# Fitting an antibody Fv to a Mesorhizobium OB-fold protein

The chemical problem at this site was to hold a short, nonpolar chain end while also suiting the acids, bases and glutamines around it. The target was an OB-fold domain-containing protein from Mesorhizobium, possibly just one domain of it. All structures and outcomes here were computed, and none was measured.

Target: MQWVECSGNGRIYSYSVTRRGDPYAIAFVTLDEGPKMMTNIVDCPVDKIAIDQQVSVVFRDLEGVPTPMFRPSAAL

Starting Fv: VH: QVQLVQSGSEVKKPGASVTVSCKASGYTFILSAMHWVRQAPGQGLEWIGWIMAFDGDTNYGQKFEDRVSMTRETSISTAYMELRSLRSDDTAVYYCLTWPATPKDEAHYWGQGTLVTVSS VL: DIQMTQSPSTLSASVGDRVTITCRASQTISNYLAWYQQKPGKAPNILIYKASNLINGVPARFSGGGSGTEFTLTISGLQPDDFATYYCQQSYNDPVTFGQGTKVEIK

Co-folded model of the target and the binder:
């Protein structure tokens, strides 16, 4: 799948929280278009992450590479 | 059950500012955005903008960018919308609304509305 | 900005009629379309999300259809409680935009 072909919106299918150092979450997100992708959940307290939570893509710079991550959606 | 409760009606003179509050309950406030919409008497709905409760990020409609400020206080689950430099055509009912998108509930929830009247 | 155009602006119908309200987007919005009902003096209430999904508790006589740029709200067997103004709303892109509304008058 290419980003040109999707909205960047989806729901958390599953997640795991890693608590080494600063906590972060790895998740599978089901895109609204159907496919699932593995990504990070950002801009969300890790203890508030929930299955089926509505999320949207945000690109964050990781070591010089824009990387798709997902945050709680601002959508209606 | 999700509830959005807004502050009471206000009467203002042109040039003044107004702040409308929206207290949220029944869902996790920081996981969604609060949107603001207004409806002038006898007219349709006009979107003003949103604030993301988690970090306070905002997106305002271009018409409002230089006059609106949205803030929130997460400790009391309350969002605020300030509209400055009021004109008579800002007279409207102002609504807050959100989509918590919780499991089993896809509803959008609206506050009861706050009438702001701008008259000399 | 994505313009949402509803038709008709006003319709009159009798109890029991089937009525259809249309909403056209100025560009594709996929299925990111909601329908609202608003009664005088009250906030809007959502009826349908993502074009065709009925909100829990909304009577089954309401249905939504369409995708892309053309959408419909159908009320099958109009009831007196359905006197209201109906709005479509897209959430594909900011700014969020609404149709201008359709007033349903029951005769």
């Amino acid at each position: 799948m290419q980003w040109v072909e999707c909205s960047g919106n989806g729901r958390i299918y599953s997640y795991s929280v890693t608590r080494r150092g600063d906590p972060y979450a790895i998740a599978f997100v089901t895109l609204d278009e159907g496919p699932k992708m593995m990504t990070n959940i950002v801009d969300c307290p890790v203890d508030k992450i929930a299955i089926d939570q509505q999320v949207s893509v945000v690109f964050r710079d990781l070591e010089g590479v824009p990387t798709p991550m997902f945050r709680p959606s601002a959508a209606l | 059950q999700v509830q959005l409760v807004q502050s009471g009606s206000e009467v203002k003179k042109p040039g003044a500012s107004v702040t409308v509050s929206c207290k949220a309950s029944g869902y996790t406030f920081i996981l969604s955005a609060m949107h603001w919409v207004r409806q002038a008497p006898g007219q349709g709905l006009e979107w003003i903008g949103w604030i993301m409760a988690f970090d306070g990020d905002t997106n305002y409609g271009q018409k409002f960018e230089d006059r609106v400020s949205m803030t929130r206080e997460t400790s009391i689950s309350t969002a605020y919308m300030e509209l400055r430099s009021l004109r008579s055509d800002d007279t409207a009912v102002y609504y807050c609304l959100t989509w918590p998108a919780t499991p089993k509930d896809e509803a959008h929830y609206w506050g009861q509305g706050t009438l702001v009247t701008v008259s000399s | 900005d994505i313009q949402m155009t509803q038709s008709p602006s006003t319709l009159s119908a009798s109890v029991g009629d089937r009525v259809t309200i249309t909403c056209r987007a100025s560009q594709t919005i996929s299925n990111y379309l909601a329908w609202y009902q608003q009664k005088p003096g009250k906030a809007p209430n959502i009826l349908i999300y993502k074009a065709s999904n009925l909100i829990n508790g909304v009577p089954a006589r309401f249905s939504g259809g369409g995708s892309g740029t053309e959408f419909t709200l159908t009320i099958s067997g109009l009831q007196p409680d359905d006197f209201a103004t109906y709005y479509c709303q897209q959430s594909y892109n900011d700014p969020v935009t609404f149709g201008q509304g359709t007033k349903v008058e029951i005769k």

Numbering runs sequentially along each chain, without an antibody numbering scheme. Each mutant was built on and compared with the template, meaning the best design so far, initially the starting Fv.

## CDR-H1 and the target's tail

Once A to V at heavy position 33 was introduced, the predicted interaction weakened sharply. The alanine had packed against target A74, in the C-terminal tail, whereas the mutant could not be placed on the target with confidence. I would infer that there was little room for a branched side chain.

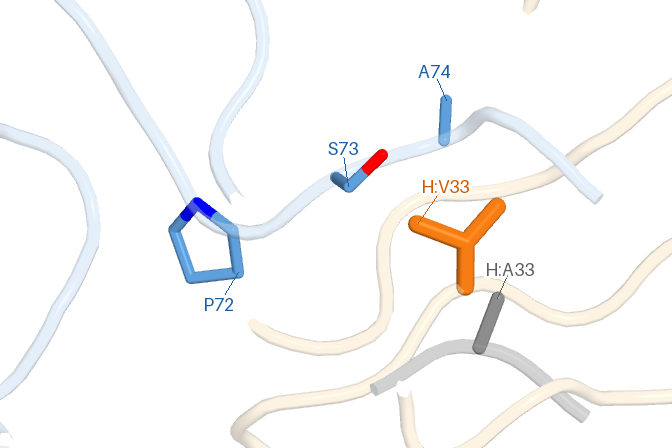
Heavy A to V at position 33 near target P72, S73 and A74, with the old side chain gray, the new one orange and target residues blue. In every panel, a dashed line is a polar contact in that particular model; the text follows the consensus of the predictions, so the two can differ.

My guess from the modelling was that L to A at heavy position 31, with S to W at light position 91, greatly weakened binding. Heavy L31 had rested against target K48, while light S91 had touched target L76 and hydrogen-bonded to its backbone. The mutant had no reliable binding orientation. Lost packing or a bulky indole beside the tail could each have been responsible.

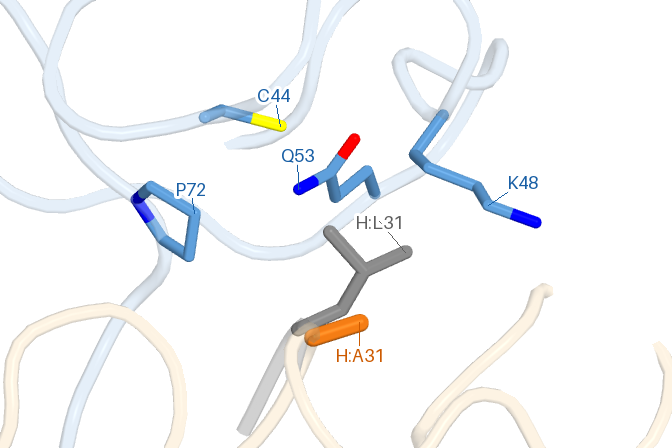
Heavy L to A at position 31 near target C44, K48, Q53 and P72, with the mutant overlaid on the template's pose.

## CDR-H2, CDR-H3 and the charged rim

For the mutant with D to E at heavy position 57 and W to R at heavy position 99, predicted binding improved. Heavy D57 had only grazed target R71, but the longer glutamate formed a salt bridge with it. Heavy W99 had lain against target Q54, A75 and L76. Arginine kept the Q54 and L76 packing and added hydrogen bonds to Q54 and the A75 backbone, plausibly because it combines a greasy stem with a polar tip. Either edit could have driven the gain, and both entered the template.

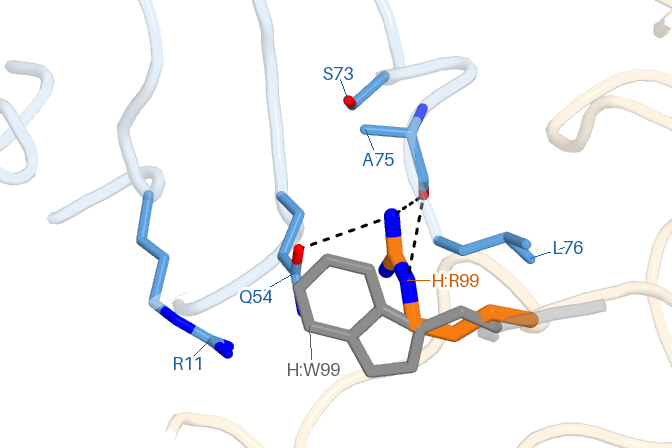
Heavy W to R at position 99 beside target R11, Q54, S73, A75 and L76.

The short version for M to H at heavy position 52 plus F to K at heavy position 54: worse predicted binding. Histidine retained methionine's packing on target R71 and A74 and added a hydrogen bond to the target P72 backbone. Lysine touched target D43, as phenylalanine had, without forming a salt bridge. Heavy E106 lost a hydrogen bond to target Q54, but the local contacts did not explain the decline.

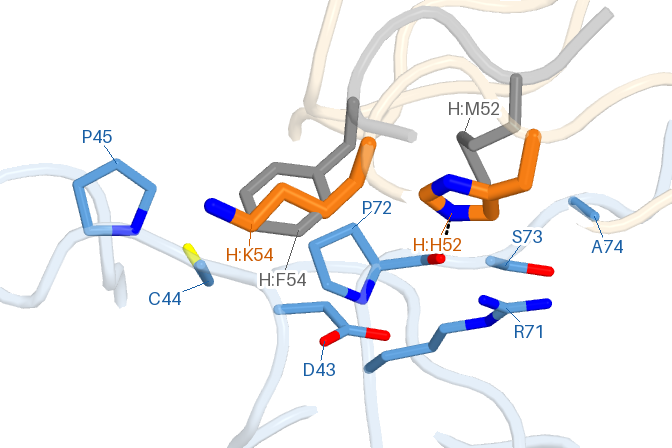
Heavy M to H at position 52 and F to K at position 54, near target D43, R71, P72 and A74.

T to E at heavy position 28 with K to L at light position 50 was evaluated next, and the computed call was neutral. Glutamate kept threonine's packing on target K48 and added a salt bridge. Leucine removed a positive charge near target R11 but made no lasting contact itself. Tidier charge pairing brought no net gain, so the template stayed.

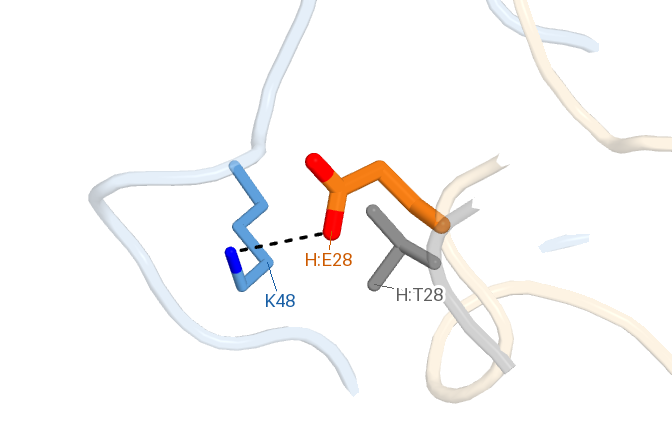
Heavy T to E at position 28 beside target K48.

Taken together, M to L at heavy position 52 and F to G at heavy position 54 appeared to disfavor predicted binding. Leucine preserved the packing on target R71 and A74, but glycine gave up the contact with target D43. Heavy E106 again lost its bond to target Q54. The missing aromatic ring was a reasonable suspect, though it was not tested alone.

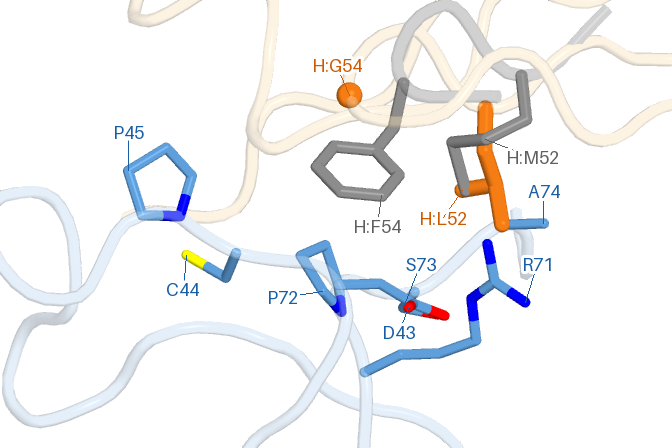
Heavy M to L at position 52 and F to G at position 54, near target D43, P45, R71 and A74.

Once D to W at heavy position 55 was introduced, the modelled interaction stayed about the same. Aspartate had formed a salt bridge with target R71 while sitting close to the like-charged target D43. Tryptophan dropped both interactions and packed on D43. The gains and losses may have cancelled, and the edit was not kept.

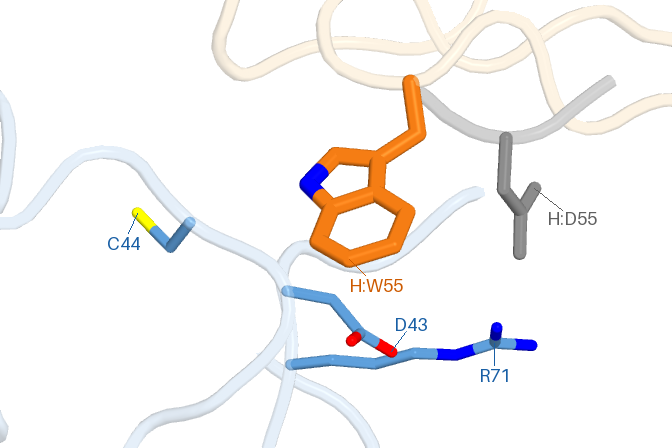
Heavy D to W at position 55 near target D43, C44 and R71.

Going by the prediction, my guess was that E to R at heavy position 57 with R to Y at heavy position 99 weakened binding severely. Heavy R57 put a positive charge against target R71 in place of a salt bridge, and heavy D55 lost its bridge to R71 too. Tyrosine hydrogen-bonded to target R11 and Q54 but lacked arginine's bond to the target A75 backbone. The charge reversal looked costly, although both edits may have contributed.

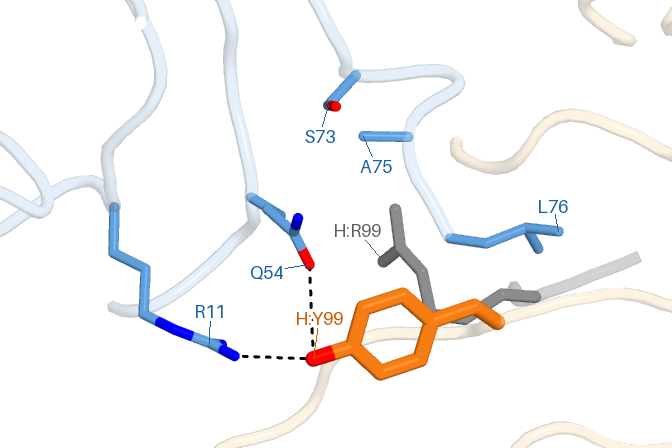
Heavy R to Y at position 99 beside target R11, Q54, A75 and L76.

For the mutant pairing R to Y at heavy position 99 with E to D at heavy position 106, predicted binding deteriorated. Tyrosine bonded to target R11 and touched target L76, but arginine's contacts with target Q54 and A75 were gone. The shorter aspartate kept the salt bridge to R11 and lost the hydrogen bond to Q54. Weaker engagement of that glutamine and the tail probably mattered.

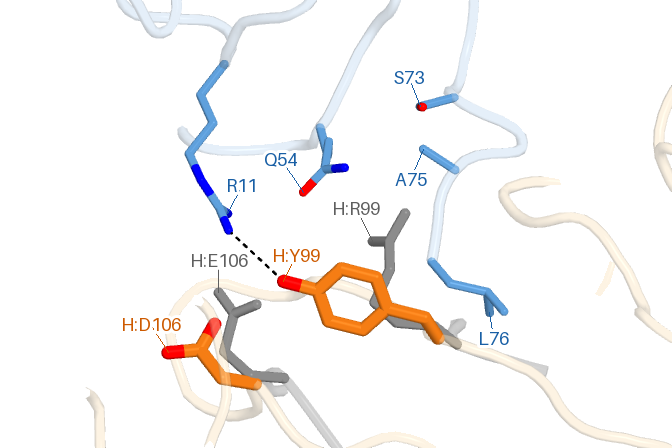
Heavy R to Y at position 99 and E to D at position 106, near target R11, Q54, A75 and L76.

## The tail pocket and its surrounding loops

The short version for H to E at heavy position 35 plus L to Y at heavy position 97: far worse predicted binding. Both original residues had packed on target L76, and histidine had also hydrogen-bonded to the target A74 backbone. No trustworthy complex emerged for the mutant. An acid and a larger ring presumably made a poor lining for a leucine pocket.

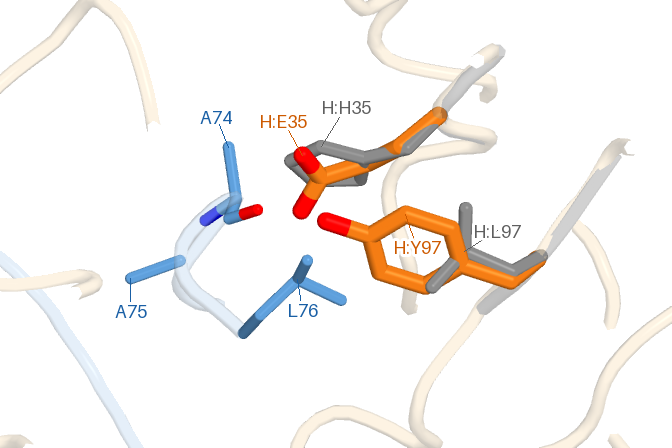
Heavy H to E at position 35 and L to Y at position 97 near target A74, A75 and L76, with the mutant overlaid on the template's pose.

L to N at heavy position 31 with F to G at heavy position 54 was assessed, and the computed call was unfavorable. Leucine had packed on target C44 and K48, whereas asparagine only brushed them and their neighbors. Glycine again left target D43 without that contact. Both edits removed nonpolar surface, a likely cause of the decline.

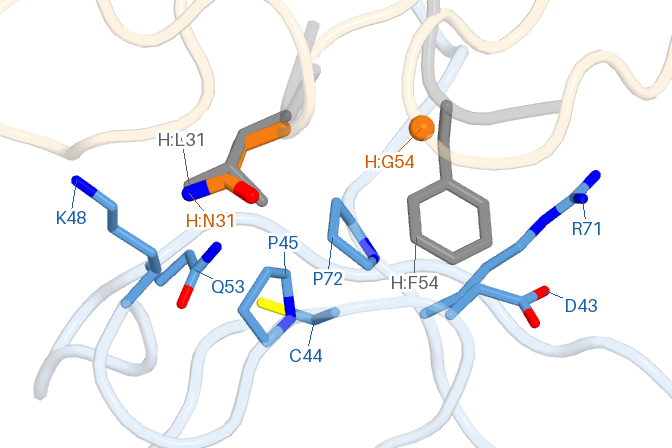
Heavy L to N at position 31 and F to G at position 54, near target D43, C44, P45 and K48.

As a pair, Y to W at light position 32 and Q to M at light position 89 appeared to favor predicted binding. Tyrosine had packed on and hydrogen-bonded to target D32, while tryptophan lay against target N9, Q54 and A75 instead. Glutamine had scarcely reached target L76, but methionine packed against it. Light K50 gained a hydrogen bond to target Q54 as heavy R99 and E106 lost theirs. Better nonpolar coverage of the tail was a plausible explanation, and both edits joined the template.

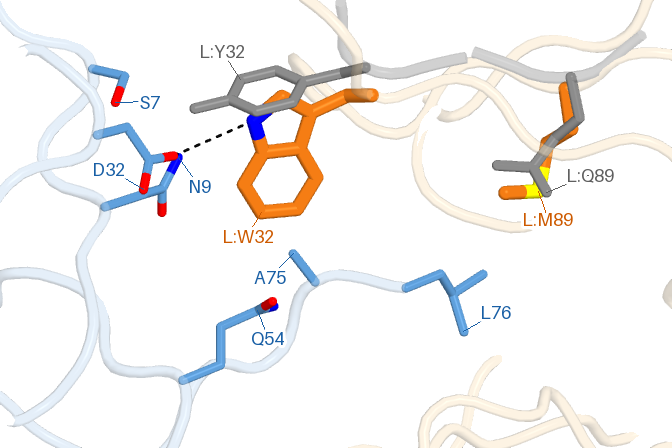
Light Y to W at position 32 and Q to M at position 89, near target N9, D32, Q54, A75 and L76.

Once A to L at heavy position 101 and E to L at heavy position 106 were introduced, the predicted interaction weakened greatly. Heavy L101 packed on target P72 and S73, where alanine had only skimmed target Q53 and P72. Heavy L106 lost the salt bridge to target R11 and found no stable replacement, and heavy P103 came off Q53. The lost charge pair, a crowded loop or both could have outweighed the new packing.

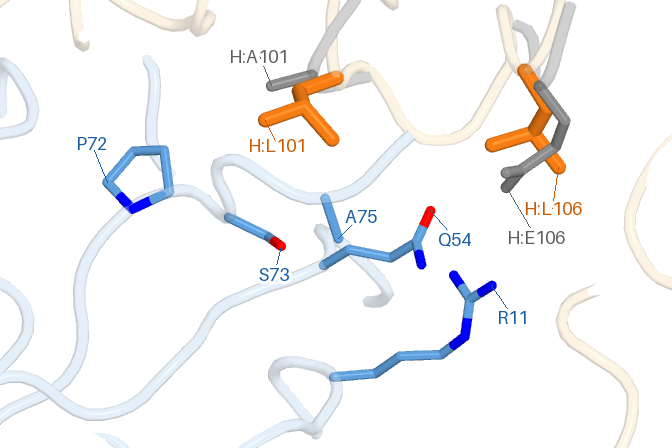
Heavy A to L at position 101 and E to L at position 106, near target R11, Q54, P72 and S73.

My guess from the model was that A to T at heavy position 33 with L to F at heavy position 97 weakened binding substantially. Threonine still touched target A74 and added a hydrogen bond to the target S73 backbone, and phenylalanine still touched target L76. However, the Fv sat in a different orientation, suggesting that the tail's original seat could not accommodate the added bulk.

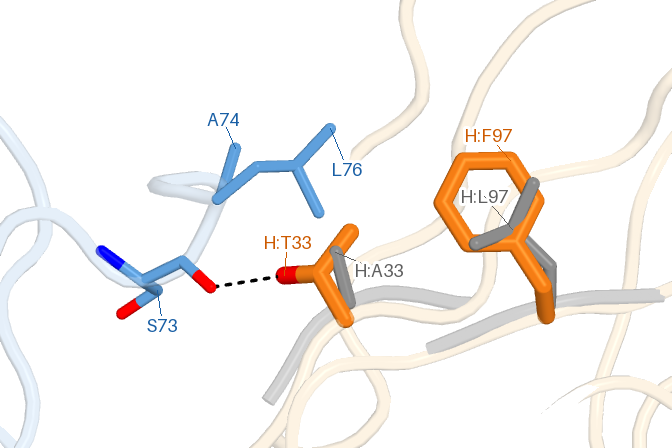
Heavy A to T at position 33 and L to F at position 97 near target S73, A74 and L76, with the template overlaid on the mutant's pose.

For the mutant with A to G at heavy position 101, predicted binding improved. Alanine's glancing contacts gave way to a hydrogen bond from the glycine backbone to target Q53, although heavy L31 lost touch with target C44. Removing the methyl may have let the loop settle more easily. That remained an inference, since alanine had made such a bond in an earlier mutant. The edit was kept.

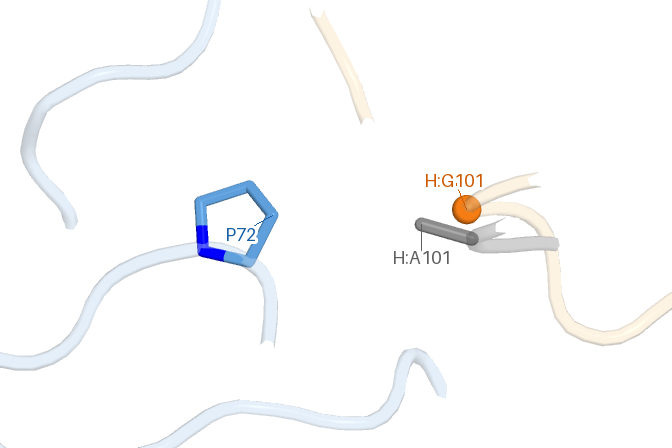
Heavy A to G at position 101 beside target P72.

## The whole interface

The best design carried heavy E57, R99 and G101 with light W32 and M89. Its modelled interface was confident, and its predicted binding was far better than the starting Fv's.

Best design: VH: QVQLVQSGSEVKKPGASVTVSCKASGYTFILSAMHWVRQAPGQGLEWIGWIMAFDGETNYGQKFEDRVSMTRETSISTAYMELRSLRSDDTAVYYCLTRPGTPKDEAHYWGQGTLVTVSS VL: DIQMTQSPSTLSASVGDRVTITCRASQTISNWLAWYQQKPGKAPNILIYKASNLINGVPARFSGGGSGTEFTLTISGLQPDDFATYYCMQSYNDPVTFGQGTKVEIK

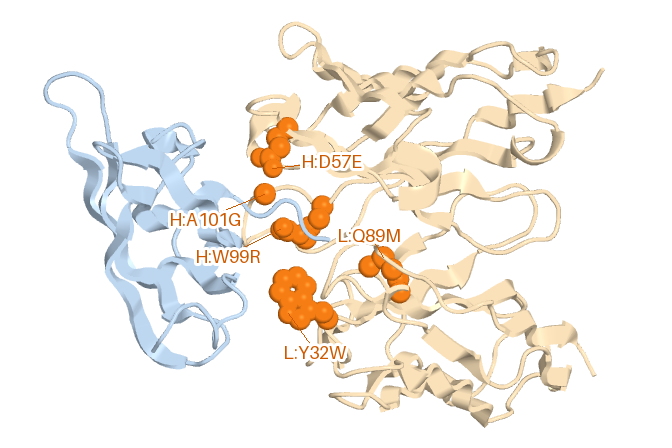
The final complex, with the target pale blue, the binder pale orange and side chains that differ from the start as orange spheres.

The predictions favored a snug seat for the target's A74 to L76 tail. That meant a small heavy A33, nonpolar heavy L97 and light M89, and backbone hydrogen bonds from heavy H35, heavy R99 and light S91, with light W32 covering target A75. Heavy W50, M52 and H108 also lined this seat.

Around the rim, they favored glutamate at heavy 57 facing target R71, an acid at heavy 106 facing target R11, glycine at heavy 101, and nonpolar side chains at heavy 31 and 54. Because most edits came in pairs, only the preferences at heavy 33 and 101 were isolated. Mutants that added bulk at heavy 33, heavy 97 or light 91, put a positive charge against R71, or removed the acid facing R11 fared worst in the predictions, making those the edits to avoid.